# A nanobody against a phosphopantetheine-binding protein

The starting design is a nanobody that sits against a largely helical, acidic face of its target, a phosphopantetheine-binding protein from Eubacteriales Family XIII. Incertae Sedis.

Target sequence: MDKYEQIARTVLEDACETDEIFEDYDMDLLDTGYLDSFALLEIIVSVEEAMGIKVKPTDINKEDIRTVNNFIRFLKKEGGGIADKLYL

Starting nanobody: QVQLVESGGGLVQPGGSLRLSCAASGFTLHDRRMYWVRQAPGKGPEWLSHMRSKGDKTKYTDSVKGRFTISRDNAKNTLYLQMNSLKPDDTAVYYCVARHVGPGGAPYWGQGTQVTVSS

Predicted complex (target, then binder):
Amino acid sequence: MDKYEQIARTVLEDACETDEIFEDYDMDLLDTGYLDSFALLEIIVSVEEAMGIKVKPTDINKEDIRTVNNFIRFLKKEGGGIADKLYL
Amino acid sequence: QVQLVESGGGLVQPGGSLRLSCAASGFTLHDRRMYWVRQAPGKGPEWLSHMRSKGDKTKYTDSVKGRFTISRDNAKNTLYLQMNSLKPDDTAVYYCVARHVGPGGAPYWGQGTQVTVSS
């Protein structure tokens, strides 16, 4: 499993409080109610902690967290060079 | 009937402390993801903190981290927010919000309690 997928799974499982969301990486987490719009701010905090980066509120939106696949794509975009030290 | 009732707000001087309570009825807190949210005059709602339904993890927005502590007492079915080192910018109505875990989870909001930080 690639390192961005590992980080995405950890962050989203914590926010949704379930691993059911990984049965379909394209499931709409907002429309289903697993996440809400307040989740964006808590997820920013989790991403900054996991990746050791700063994420501006303007760099992330609801579409980035709408599915597991979108969130993996977002992490890859933001996450240049540092993920190797977060291999736990 | 599901209800959340916040209390413990009031007038406090800068640097002071308050403890907010959120009493739940009609459901049990250990089955819900719980939030504290505030709304200052003329502003939109601001998420401050949450606690996972299991009670095992909490998170805070940067502006309150280190000053505010979310906790709960399952026996009293009550959520708390301990607020220390209060600042004028903390002046707002504070809401407790409960959300069902899983699909279809719409949030329930309490009625709010006013916190005013002024000398």

Residues are numbered sequentially along each chain, without an antibody numbering scheme. All structures and binding outcomes here are computational estimates, and none has been measured.

The binder's CDR1 and CDR2 loops meet the target's carboxylates: R33 pairs with target E17 and E42, R52 and K57 with D14, and K59 with E49. From CDR3, R99 reaches target D36 and the backbone of G33 and Y34. The framework tryptophans W47 and W109 rest against the target's F38. Each step changes the binder and is compared with the best design so far.

## CDR3 and the CDR2 turn

Is the binder predicted to bind better with R99->I and G104->S? No, worse. Isoleucine cannot supply the arginine's salt bridge to target D36 or its side-chain hydrogen bonds, and serine may constrain the backbone where G104 bonds to target T32. The variant has no reliable placement, so either could be responsible.

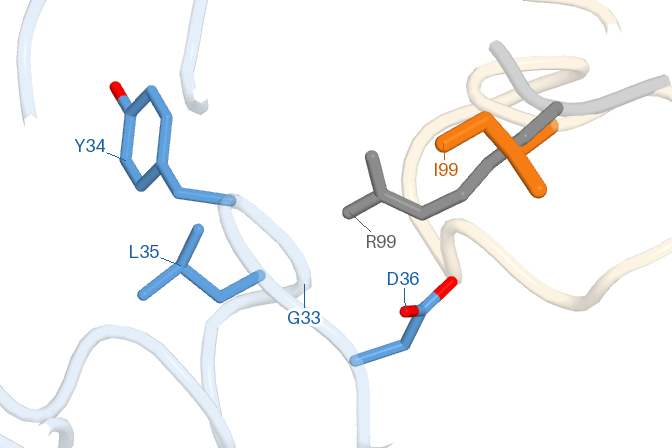
R99->I overlaid on the earlier pose near target G33, Y34, L35 and D36, with the old side chain gray, the new one orange and target residues blue. Each close-up shows one of several predicted models, with close polar atoms joined by dashes; only those that persist from model to model count as bonds in the text.

Which way does predicted affinity move with G55->S? Upward, and the change is kept. Neither residue at this CDR2 position holds a steady contact, so the effect may come through loop shape. Elsewhere, binder R33 gains a salt bridge to target D14 and binder Y35 a hydrogen bond to E42, while R99 loses its bridge to D36.

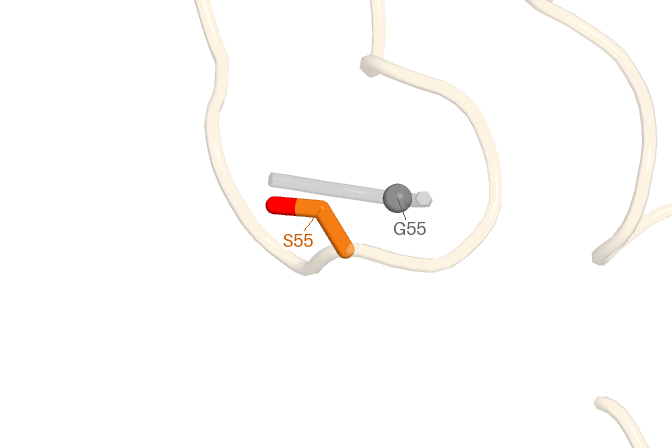
G55->S, with no target residue close enough to draw.

Would K54->R, V101->T and P103->R give a firmer modelled hold? No, a far weaker one. K54 has no lasting contact, but V101 lies against target E17 and P103 against Y34. Making both more polar may spoil that fit, though the new pose is too uncertain to tell.

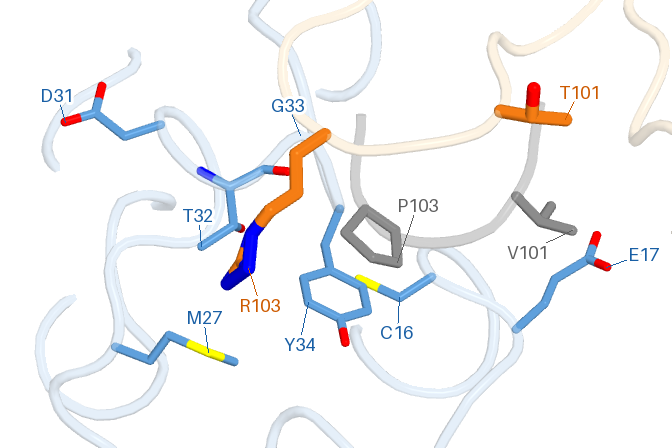
P103->R and V101->T overlaid on the earlier pose, near target residues including E17 and Y34.

## The acidic patch and its neighbors

Do H30->Y and R33->K count as a predicted gain in binding? Yes, and both carry forward. Position 30 makes no steady contact either way. Lysine at 33 gives up the salt bridges to target D14 and E17, keeps the one to E42, and hydrogen-bonds to the backbone of both D14 and A15. Binder R99 also regains target D36. The compact amine may suit this spot, but the two changes share the credit.

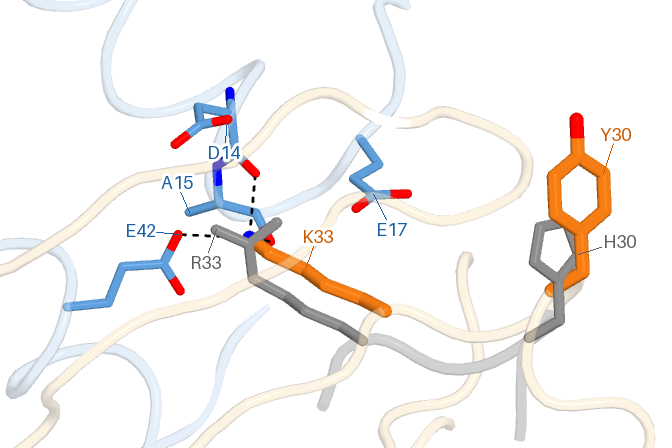
R33->K and H30->Y, with target D14, A15, E17 and E42.

What is the computed verdict on K33->L and R52->Q? Strongly detrimental. Leucine loses the lysine's bonds and only grazes target E17. Glutamine hydrogen-bonds to target D14 but cannot replace the arginine's salt bridges to E13 and D14. Removing two positive charges from such an acidic patch is the likely cost.

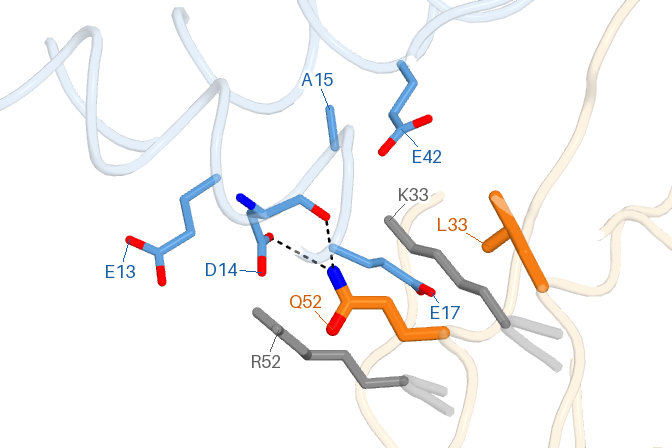
R52->Q and K33->L, with target E13, D14, A15, E17 and E42.

A quick question: does R52->D alone improve predicted binding? No, it is far worse. The salt bridges to target E13 and D14 disappear, and the new carboxylate sits close to that of E17. Attraction has become repulsion, which argues that this position needs its positive charge.

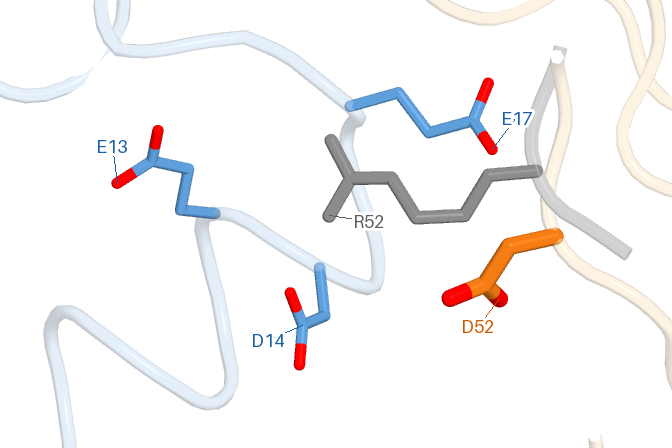
R52->D, with target E13, D14 and E17.

Should we expect better binding with Y35->F? No, much worse. The ring still rests on target F38, but without the hydroxyl it cannot hydrogen-bond to target E42. Binder R52 also loses target E13, and K59 loses S46. That one polar group appears to help seat the wider interface.

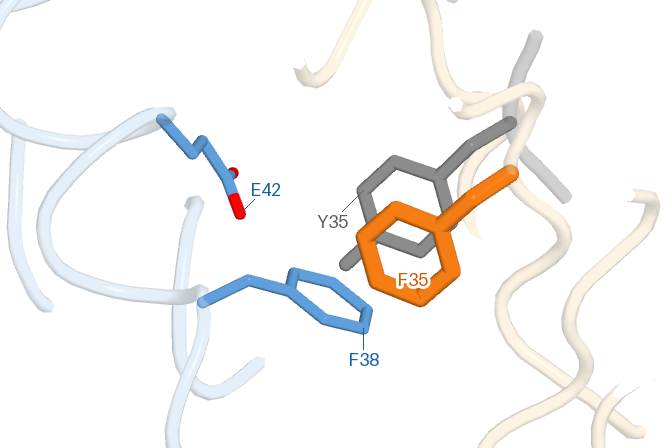
Y35->F, with target F38 and E42.

Where does computed affinity go with S53->V, V97->S and R99->K? Steeply downward, with no dependable pose. Valine lacks the hydroxyl with which S53 bonds to target E17, and serine offers target F38 less nonpolar surface than V97 does. Lysine preserves the charge that R99 brings to target D36, but that is not enough to rescue this combination.

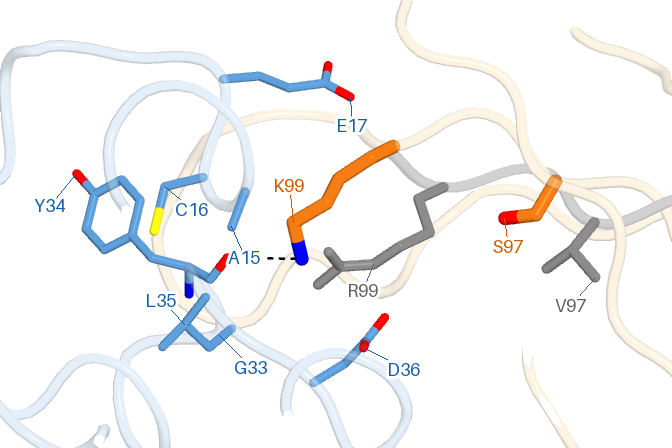
R99->K and V97->S, near target residues including Y34, L35 and D36.

With K33->N and R52->H, would the binder be expected to grip more firmly? No, far less firmly, and its placement becomes uncertain. Both replacements are shorter and largely uncharged, so they probably cannot maintain the salt bridges from 33 to target E42 and from 52 to E13 and D14.

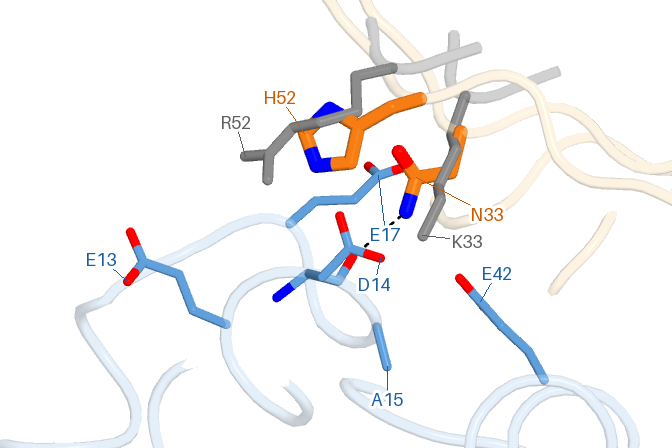
K33->N and R52->H, with target E13, D14, A15, E17 and E42.

Is S53->E with R99->D a gain-of-binding variant in the model? No, it loses heavily. In the best design so far, S53 bonds to target E17 and R99 pairs with D36. The changes would set an acid opposite each of those acids, a plausible reason why no convincing pose emerges.

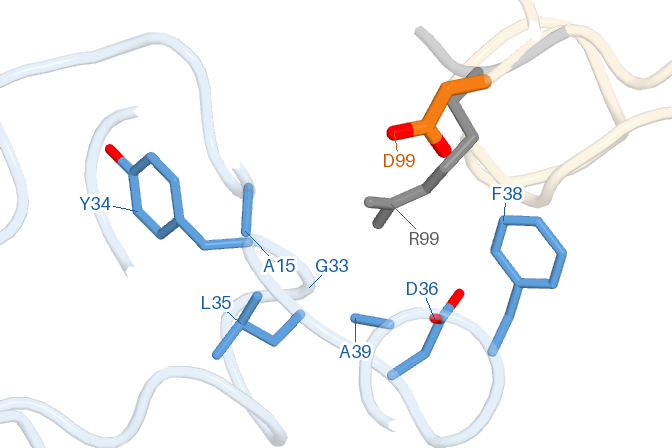
R99->D overlaid on the earlier pose, near target residues including D36 and F38.

## Around F38 and the rim of the site

How do the predictions judge D56->N and P107->V? Beneficial, so both stay. Position 56 has no stable contact before or after, though asparagine removes a negative charge from a binder facing an acidic surface. Valine packs against target F38, as proline does. Binder R99 gains backbone hydrogen bonds to target A15 and Y34, while K59 loses E49 and K33 loses A15. Which change helps is unresolved.

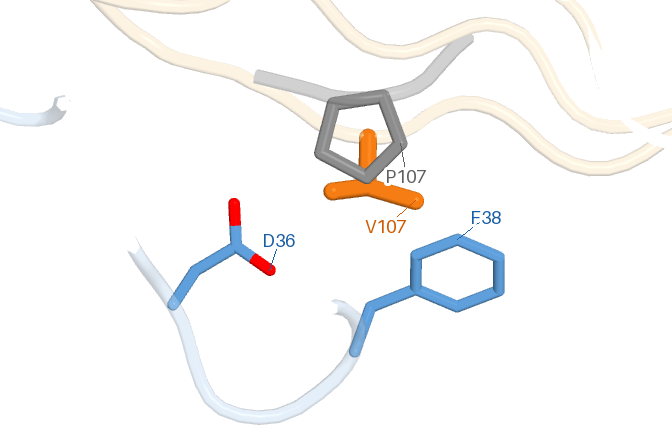
P107->V, with target D36 and F38.

Briefly, do K33->R, K57->T and V101->T raise predicted binding? No, it falls. Arginine restores salt bridges to target D14 and E17, and position 57 has no steady contact with either residue. Threonine at 101 bonds to the backbone of target C16 but loses valine's packing on Y34, and binder H50 loses its hydrogen bond to target D14. Extra salt bridges do not guarantee a better design.

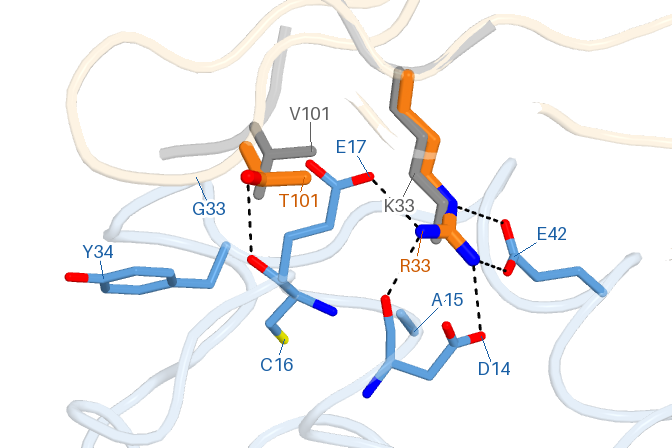
K33->R and V101->T, near target residues including D14, C16, E17, Y34 and E42.

Does the model favor binding with H50->Y, H100->Y and V101->R? No, it is far worse. Tyrosine at 50 keeps a hydrogen bond to target D14 and adds packing on D14 and E42. Position 100 only brushes target G33 either way. Arginine at 101 trades packing on target C16 and Y34 for a bond to the C16 backbone, perhaps a poor exchange.

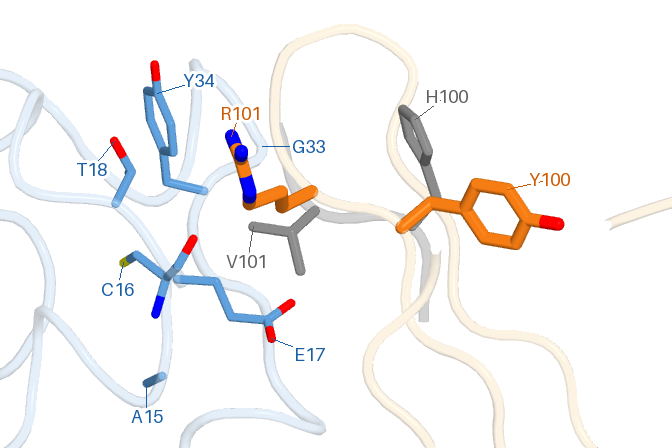
V101->R and H100->Y, near target residues including C16, G33 and Y34.

In which direction does H50->Y alone move predicted affinity? Downward. Tyrosine again keeps the bond to target D14 and packs on D14 and E42, but binder W47 loses contact with target L41. The larger ring may disturb the framework's fit. The drop is smaller than in the previous step, suggesting that the changes at 100 and 101 add a cost there.

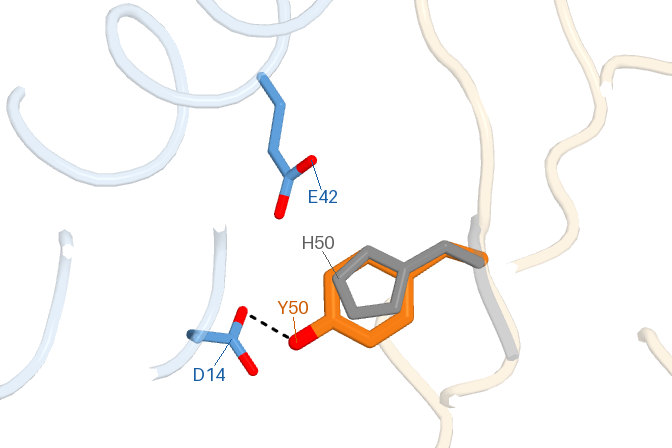
H50->Y, with target D14 and E42.

Would H100->K, G105->S and A106->Y tighten the modelled hold? Yes, and all three are carried forward. S105 now lies against target G33, where glycine has no steady contact, while K100 and Y106 have no regular partner. Binder R52 gains a salt bridge to target E17, and V101 loses C16. The new packing, added positive charge or altered loop shape could each contribute.

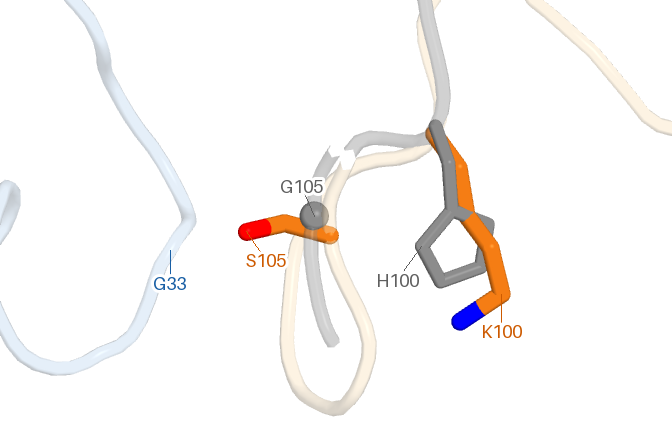
G105->S and H100->K, with target G33.

## The contacts with D14, E17 and D36

Should R52->N, S53->K and R99->P be considered a predicted gain? No, they bring a large loss and no trustworthy pose. The changes remove the charge facing target E13, D14 and E17, the hydroxyl bonded to E17, and the arginine paired with D36. Lysine at 53 does not make up for this, and proline may also distort CDR3.

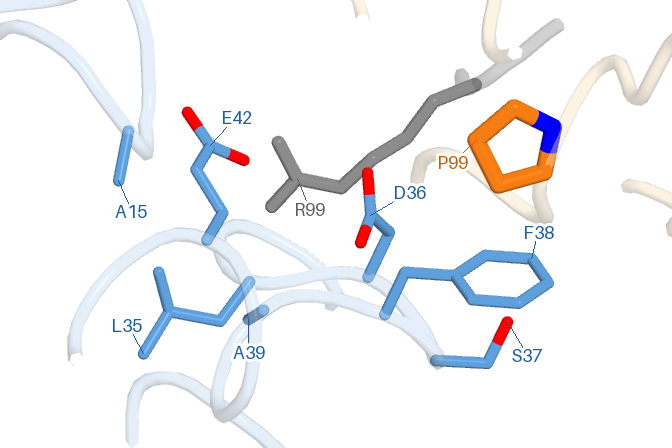
R99->P, near target residues including A15, D36 and F38.

And the computed verdict on R52->D, S53->A and R99->E? Severely detrimental. Both arginines become acids where they face target carboxylates, and alanine cannot make serine's side-chain bond to target E17. Repulsion is a reasonable inference, although the model cannot settle on a placement.

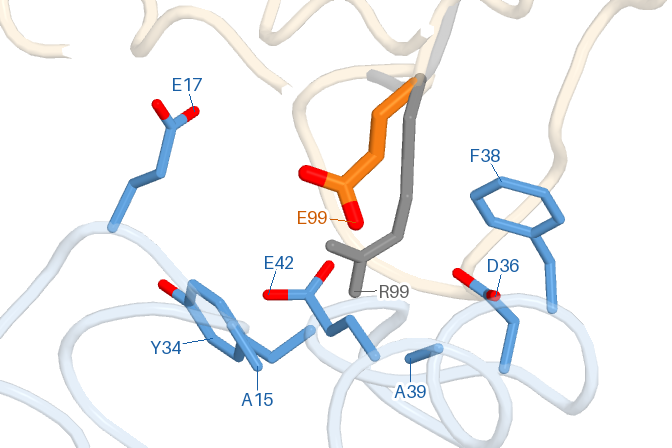
R99->E overlaid on the earlier pose, near target residues including A15, Y34 and D36.

Do K33->F and R99->I make predicted binding go up? No, it drops sharply, leaving the pose unresolved. K33 pairs with target E42 and R99 with D36, and both bond to the target's backbone. Hydrophobic replacements would probably leave those polar groups without partners.

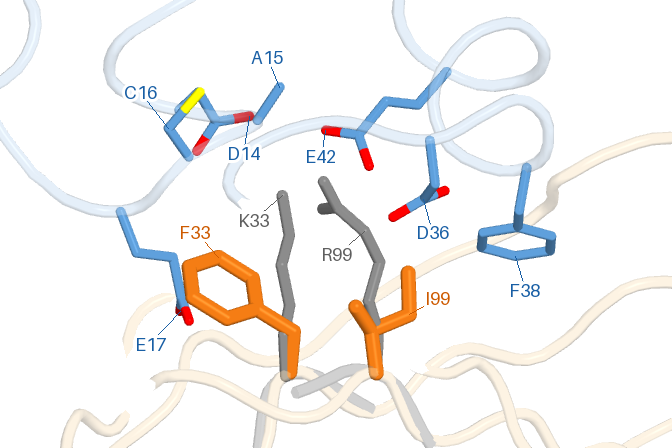
R99->I and K33->F overlaid on the earlier pose, near target residues including D14, D36 and E42.

## What this target wants

The best design overall combines H30->Y, R33->K, G55->S, D56->N, H100->K, G105->S, A106->Y and P107->V. Its predicted binding is far better than the starting design's, and its interface is modelled with confidence.

Final nanobody: QVQLVESGGGLVQPGGSLRLSCAASGFTLYDRKMYWVRQAPGKGPEWLSHMRSKSNKTKYTDSVKGRFTISRDNAKNTLYLQMNSLKPDDTAVYYCVARKVGPGSYVYWGQGTQVTVSS

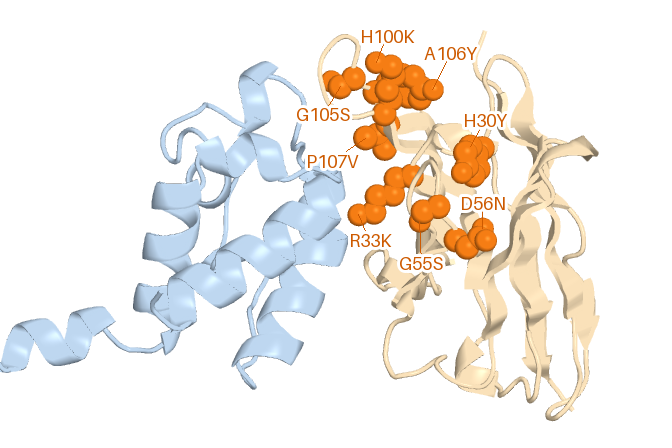
The final complex, with the target pale blue, the binder pale orange and side chains that differ from the start as orange spheres.

The predictions favor long, positively charged binder side chains opposite the target's acids: K33 at E42, R52 at E13, D14 and E17, and R99 at D36. They also favor hydrogen-bonding groups, with binder Y35 reaching target E42, H50 reaching D14 and S53 reaching E17. The evidence is cleanest for R52, Y35 and H50, each changed on its own. Positions 33, 53 and 99 are only ever changed alongside others.

Beside this polar network, the modelled interface relies on nonpolar packing. Binder Y35, V37, V97, V107 and W109 surround target F38, P45 and W47 meet L41, and V101 rests on Y34. The predicted gains all include changes at positions with little direct contact, so the loop edges are worth exploring.

The predictions argue against acids at 52, 53 or 99, uncharged replacements for the basic residues at 33, 52 and 99, removing the hydroxyl at 35 and enlarging 50 to tyrosine. More tentatively, they favor keeping 101 small and nonpolar.